The binder covered a stretch of helices and adjoining loops on an Orc1-like AAA ATPase domain-containing protein, a surface where leucine and valine side chains lay among aspartates and arginines.

Target sequence: MGKSRLVQEFCDRSGVPYVVFQATRGRNAVAERADFAAALAQSPLSGADLVAGLQAADWNQALRSLAVAVPDDAPSTAVIDEVPWLVEQDGEFEGALQTVWDRHLSAKPVLLLLVGSDMSVMEALGPMAVRSSAGPRR

Starting antibody Fv: VH: QVQLQQSGAELMKPGASVKISCKSTGYTYSGDAMEWIKQRPGHGLEWIGEIDTRNGDTNYNEKFKGKATFTADTSSNTAYMQLSSLTFEDSAVYYCARGVEIWDSWILVYWGQGTSVTVSS VL: DIVMTQSPSSLSASLGGRVTITCKASQDVGNYIGWYQHRPGKGPRLLIHYATNRMPGIPSRFSGGGSGRDYSFNISNLEPEDIATYYCLQSSSGFTFGGGTKLEIK

The predicted pose of the binder on its target:
Amino acid sequence: MGKSRLVQEFCDRSGVPYVVFQATRGRNAVAERADFAAALAQSPLSGADLVAGLQAADWNQALRSLAVAVPDDAPSTAVIDEVPWLVEQDGEFEGALQTVWDRHLSAKPVLLLLVGSDMSVMEALGPMAVRSSAGPRR
Amino acid sequence: QVQLQQSGAELMKPGASVKISCKSTGYTYSGDAMEWIKQRPGHGLEWIGEIDTRNGDTNYNEKFKGKATFTADTSSNTAYMQLSSLTFEDSAVYYCARGVEIWDSWILVYWGQGTSVTVSS
Amino acid sequence: DIVMTQSPSSLSASLGGRVTITCKASQDVGNYIGWYQHRPGKGPRLLIHYATNRMPGIPSRFSGGGSGRDYSFNISNLEPEDIATYYCLQSSSGFTFGGGTKLEIK
């Protein structure tokens, strides 16, 4: 897809660490999450090693691993390519992404690119914020 | 890398108060809570409590309520623990630690070097 | 509150040998167990998180295992630098350390 080339060029020119995950048509959700975890572990994101080897039971956990990998105080980019295939494979993907964005990612200096038939951009700028799921006892 | 630098050793008399600082530098982890841990000589590690360094919310181990008080200064990235009404039982090394949330739990990844508090008459 | 029972409280072992340390939780902690090394004069060091996942730079001779309430930590091929006290920490609900295991190498 022409968008994948443009996204790769943008990431290369940005000068910030980035991760790219590309979904595979027809792949089951467990295998897709394993591929996502591998992309995180191989990425230059500062927290990637903290989540290496973890096996997520659902997309909420997988995307929270991305949130761990993303640094709190330096810019980074995450790309999820072929999002429509993920939505086809797991009907909970969109809800999980919205939840993890709202509770874990939106307070970090991260640019999230969602690519499919169109490209969507979610960007959070600023200092580290309180995690939305954290309570006094966490 | 996140680094936690604690204030230096303190020699105190019974009944006094002491304030220990913990300054964060470097890349920050995803959490904003600072944890405080006590280690008495010959004893293990004991969680004292935590402070949310962005809004000041605290959570104390019941054992330490009235003994420890946490504050934070977000402008300097510094958290504080004050120990009041010191007794010989408060002689210990005190650590600050910061965690990373992995799914539903905090993992204490970054630790300060420790602050020795000695209470003697 | 979750109680962590760590065994043994102390160990003595030979260089090149192997030791096993266990922690039992009073309830299921869902693999939210970390293992820490504490050398005299230094802050604790996280070795293993989520029961089995080694931190970056930690040699493979350190390993963790278990599930539910029962967890283990192993050091193989013991080296002099391994002289330390080791702790488990549950973080499923609040924080509770095990009582610690002091390791000596003879």

Every structure and effect described here was computed by modelling the interface, and none was measured. Numbering is sequential along each chain. Binder residues are marked VH or VL, and unmarked residues belong to the target. Each design was made from the best one so far, called the reference, and compared with it.

The first design was VH G26K + VH D32T + VH R54P. VH G26 had grazed D73, while the other two had no steady contact. The predicted consequence was preserved binding, and the starting Fv remained the reference. The pose shifted and VH Y29 settled against G47, but none of the new side chains engaged the target.

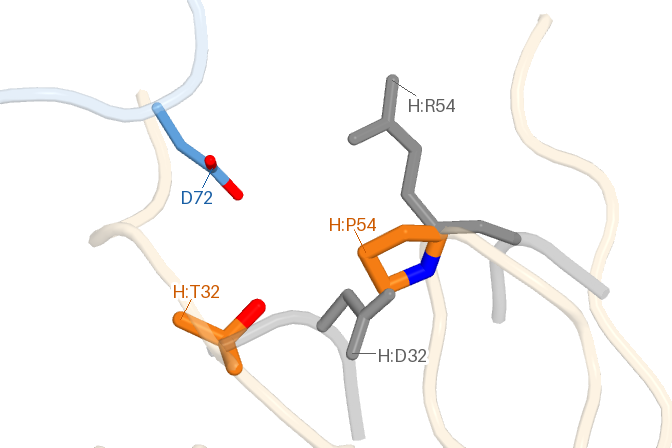
VH R54P and VH D32T are shown with D72, the old binder laid onto the new pose, with old side chains gray, new ones orange and target residues blue. Dashes in these pictures mark polar contacts in a single prediction; the text goes by what most predictions agree on, which may be fewer bonds.

VH E101N + VH I102M + VH W103D altered CDR-H3. VH E101 had brushed V68 and H104, and VH I102 had rested on V68. VH W103 had lain against L54, A56, Q61 and R64, hydrogen bonding to S65 and the Q61 backbone. The variant was predicted to bind far worse and could not be placed reliably. Trading a broad indole for a small carboxylate was a likely cause, although it was not tested alone.

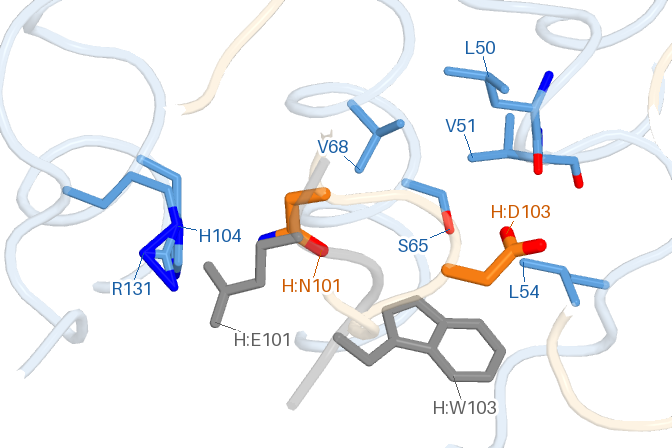
VH W103D and VH E101N are overlaid on the earlier pose, with L54, S65, V68 and H104.

In VH G26R + VH Y29L + VL N53D, the two VH residues had grazed D73 and D72, respectively, while VL N53 in CDR-L2 had hydrogen bonded to the backbone of L50 and A52. Once these substitutions were introduced, the modelled interaction weakened greatly, leaving no dependable pose. A carboxylate may have been unwelcome near backbone carbonyls and D49, though the VH changes could also have contributed.

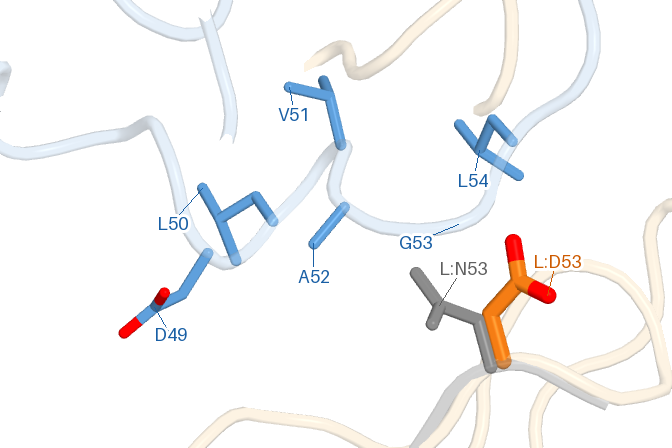
VL N53D is overlaid on the earlier pose beside D49 through L54.

VH I107V shortened a CDR-H3 residue that had no lasting contact. The computed consequence was essentially unchanged binding. The pose shifted, but valine also stayed clear of the target, so the missing methyl group probably mattered little.

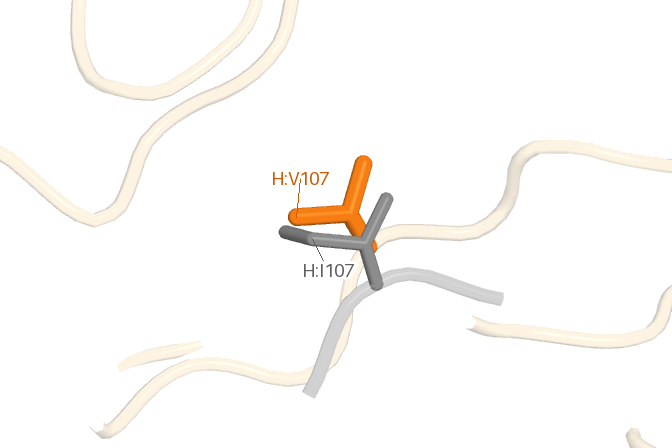
VH I107V is shown with no target residue near enough to draw.

VH G31S + VH W106P replaced a CDR-H1 glycine without steady contacts and a CDR-H3 tryptophan that had skimmed A134. The variant was predicted to bind about as well. Neither new residue engaged the target. In the shifted pose VH Y29 met G47 and L50 while VH I102 left V68, changes that may have offset each other.

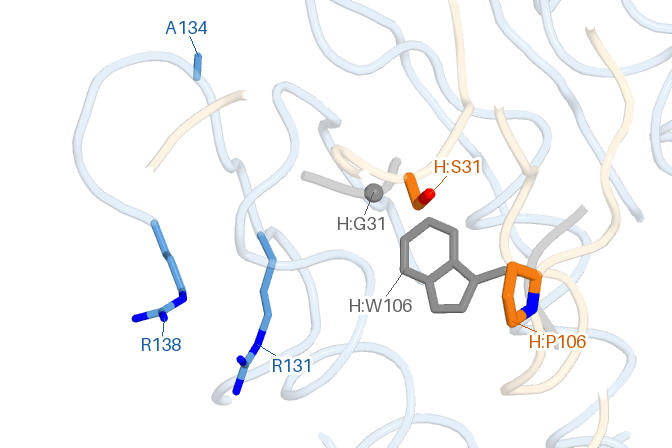
VH W106P and VH G31S are shown with R131, A134 and R138.

In VH T28N + VH E35D + VL G94M, the threonine had brushed D72 and D73, the glutamate had no steady partner, and the glycine had grazed R137. With these in place, the modelled interaction persisted much as before. Asparagine kept the light contacts, and the other two made none. The pose moved and VH E101 formed a salt bridge with R64, without evident net benefit.

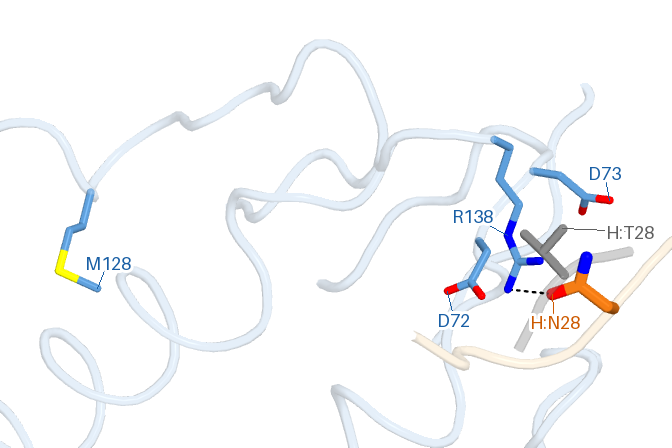
VH T28N is shown with D72, D73, M128 and R138.

VH I102F + VL N53I changed the isoleucine resting on V68 and the asparagine bonded to the L50 and A52 backbone. The predicted consequence was weakened binding, so the starting Fv was still the reference. No reliable pose emerged. The phenyl ring may have been too bulky beside V68, but its effect was not separated from that of the VL change.

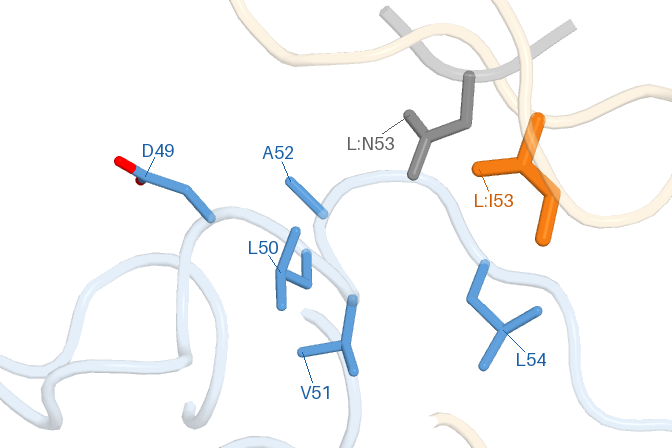
VL N53I is shown with D49, L50, A52 and L54.

VL T52S + VL N53I + VL M55R lay within CDR-L2. The threonine had no steady contact, the asparagine had made its bonds to the target backbone, and the methionine had leaned on L50. The variant was predicted to bind better and became the reference. VL R55 kept the L50 contact and added a salt bridge to D49 and a hydrogen bond to its backbone, while VL I53 lay against G53 and L54. As the pose shifted, VH Y29 and VH I102 reached L50, VL H49 lost its bond to the L50 backbone, and VL Y50 left L54. Arginine plausibly suited a leucine beside an aspartate, having a nonpolar stem and a charged tip, although no substitution was isolated.

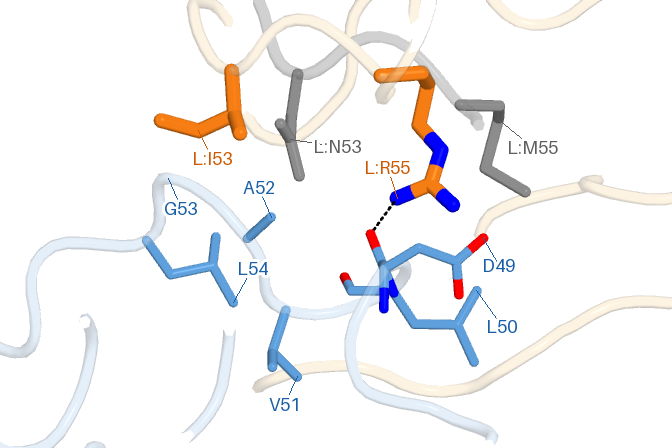
VL N53I and VL M55R are shown beside D49 through L54.

In VH R54S + VH W103D + VL F95T, only the tryptophan had held steady contacts, covering L54, Q55, A56 and Q61 and bonding to S65 and the Q61 backbone. Once these were introduced, the modelled interaction weakened sharply and the pose became uncertain. Loss of the indole was again the likeliest cause, since aspartate cannot supply its broad nonpolar face.

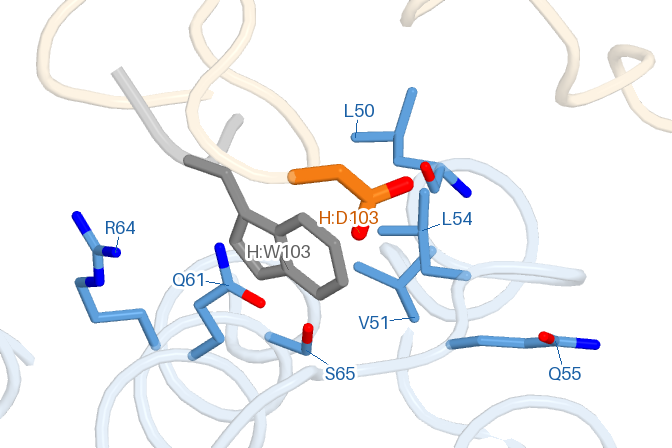
VH W103D is overlaid on the earlier pose, with L54, Q55, Q61, R64 and S65.

VH D32Y enlarged a CDR-H1 residue that had no steady partner. The computed consequence was preserved binding, and the reference stood. Tyrosine lay against D72 and hydrogen bonded to it, perhaps gaining little because water serves an exposed carboxylate about as well.

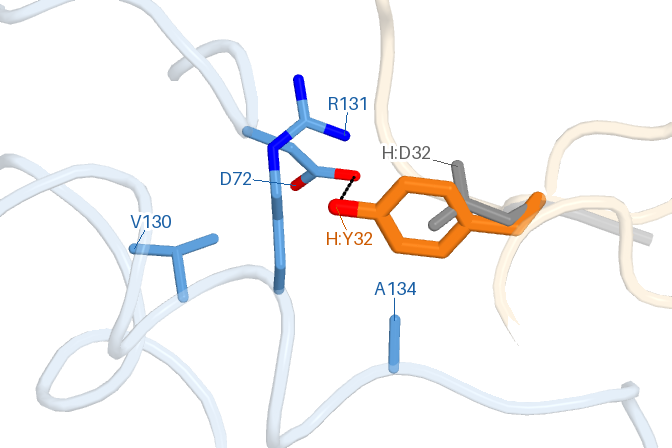
VH D32Y is shown with D72, V130, R131 and A134.

VH Y29I removed a CDR-H1 ring that had rested on L50 and P71. The variant was expected to bind about as well. The pose shifted and isoleucine made no lasting contact, suggesting that the ring's contacts were dispensable in this reference.

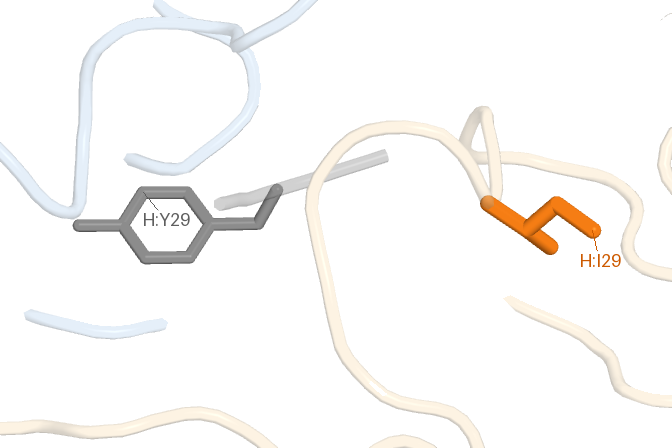
VH Y29I is shown with the old binder laid onto the new pose and no target residue in range.

In VH T28A + VH R54Y + VL G94E, the threonine had grazed D73, and the others had no steady contact. With these introduced, the predicted interaction weakened. None of the new residues engaged the target, and the contacts did not explain the loss.

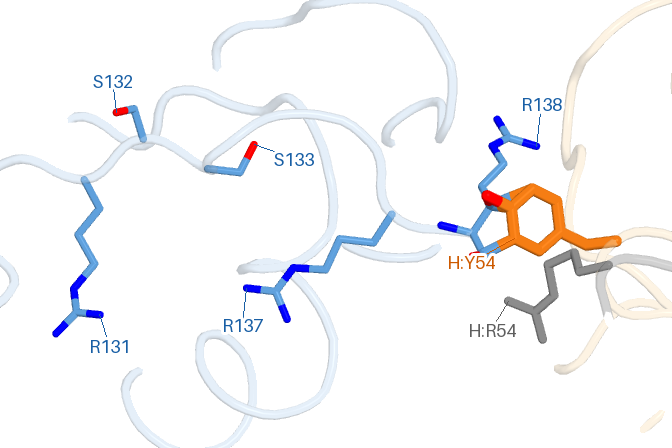
VH R54Y is shown with R131, S132, S133, R137 and R138.

VH S30Y + VH W103S + VL Y32Q replaced a serine whose backbone had bonded to D72, the tryptophan seated among L54, Q61 and S65, and a tyrosine without steady contacts. The predicted consequence was greatly weakened binding, with no trustworthy pose. Serine at VH 103 is uncharged, so the recurring losses pointed to the missing indole more than to added charge, although other substitutions always accompanied it.

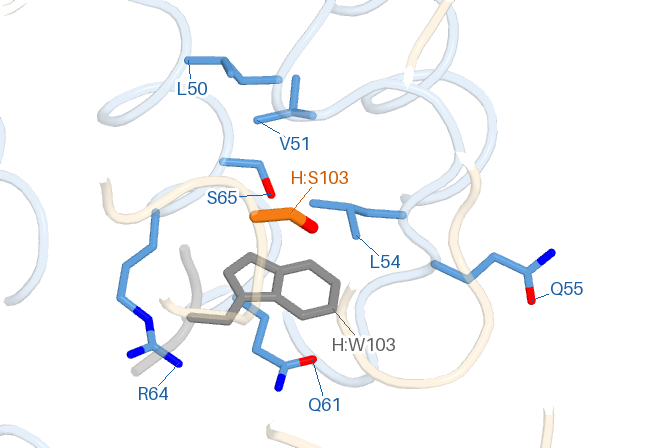
VH W103S is overlaid on the earlier pose, with L54, Q55, Q61, R64 and S65.

VL A51I enlarged a CDR-L2 residue that had no steady target contact. The variant was predicted to bind better and became the reference. The pose shifted, yet isoleucine made no lasting contact either. It may have acted indirectly, by adjusting how the loop sat.

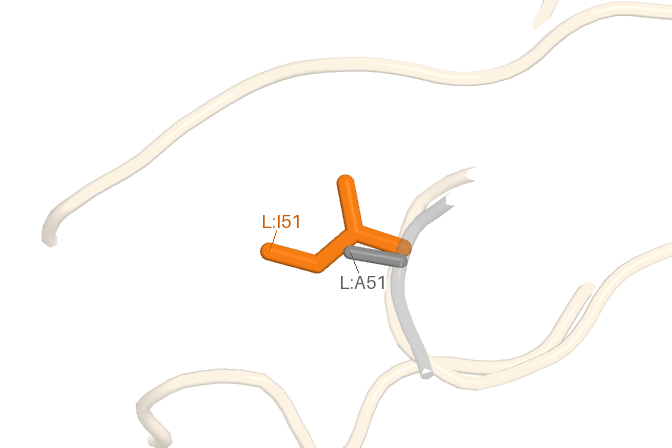
VL A51I is shown with no target residue close enough to draw.

In VH V100F + VH D104Y + VL H49E, the valine had rested on L50, the aspartate had formed a salt bridge with R64, and the framework histidine had brushed L54. Once these were introduced, the modelled interaction weakened severely and the binder could not be placed with confidence. Crowding at L50, loss of the salt bridge and a charge beside L54 were all plausible causes.

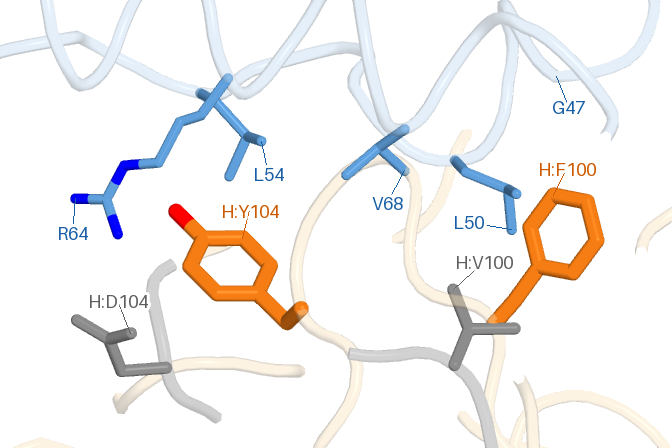
VH D104Y and VH V100F are overlaid on the earlier pose, with L50, L54, R64 and V68.

VH T28S + VH V109A trimmed a threonine whose backbone had bonded to D72 and D73 and a CDR-H3 valine that had pressed on L50. The computed consequence was weakened binding. Serine kept the backbone bond to D72 and lay against D73, but alanine scarcely reached L50. In the shifted pose VH Y29 lost its hydrogen bond to S46 and its contacts with V70 and P71. Thinner cover over L50 may have loosened this region.

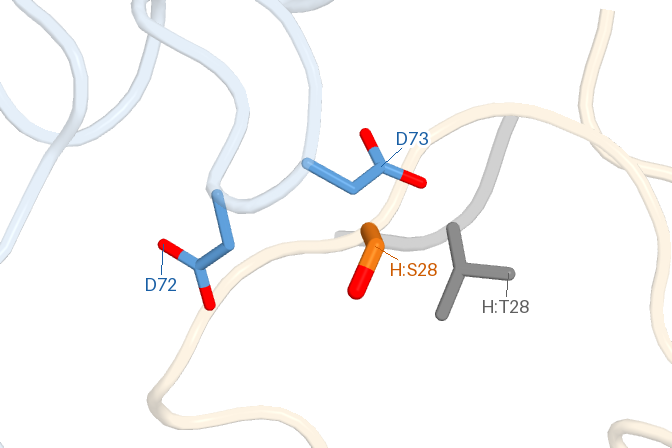
VH T28S is shown with D72 and D73.

VH I102V + VL I53T shortened two isoleucines, the first of which had rested on V68 and the second on G53 and L54. The variant was predicted to bind better and became the reference. Valine only brushed L50, L54 and V68, while threonine kept its predecessor's contacts. The pose shifted, VH S30 hydrogen bonded to K108, VH Y110 met L50, and VL H49 settled on L54. Together, the smaller side chains may have let their neighbours approach more closely.

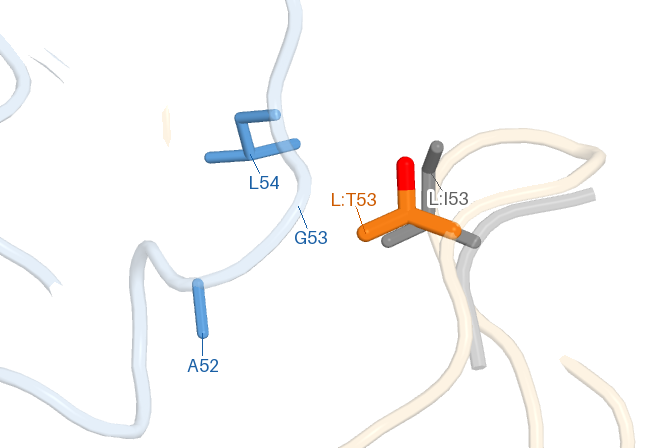
VL I53T is shown with A52, G53 and L54.

This last design was the best overall, with a confidently modelled interface and far better predicted binding than the starting Fv. Relative to the start, it carried VH I102V + VL A51I + VL T52S + VL N53T + VL M55R.

Final antibody Fv: VH: QVQLQQSGAELMKPGASVKISCKSTGYTYSGDAMEWIKQRPGHGLEWIGEIDTRNGDTNYNEKFKGKATFTADTSSNTAYMQLSSLTFEDSAVYYCARGVEVWDSWILVYWGQGTSVTVSS VL: DIVMTQSPSSLSASLGGRVTITCKASQDVGNYIGWYQHRPGKGPRLLIHYISTRRPGIPSRFSGGGSGRDYSFNISNLEPEDIATYYCLQSSSGFTFGGGTKLEIK

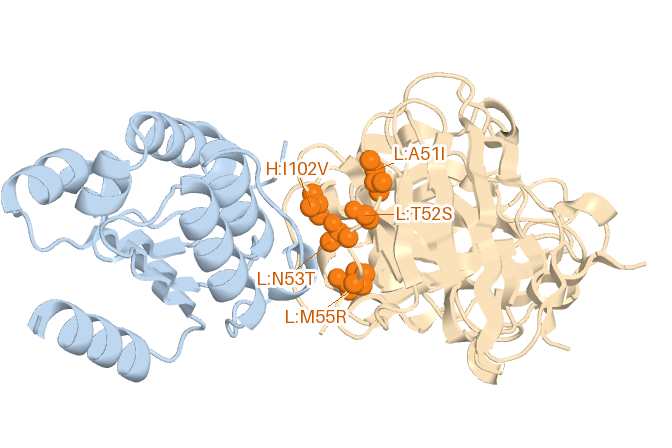
The whole final complex is shown with the target pale blue, the binder pale orange and the side chains that differ from the start as orange spheres.

The predictions favored a tryptophan at VH 103, spread over L54, Q55, A56 and Q61 and bonded to S65, with an aspartate at VH 104 facing R64. They favored nonpolar cover for the two leucines, supplied at L50 by VH V109, VH Y110 and VH Y29, and at L54 by VL H49, VL Y50 and a compact, uncharged residue at VL 53. Polar contacts completed the interface: an arginine at VL 55 paired with D49, VH T28 and VH S30 bonded to D72, and VH D52 and VH R54 formed salt bridges with R138 and D72. Isoleucine at VL 51 helped without any steady contact.

The predictions disfavored designs with a small polar residue at VH 103, aromatic bulk at VH 100, VH 102 or VH 104, a carboxylate at VL 49 or VL 53, or alanine at VH 109, although each of these was tried only alongside other substitutions.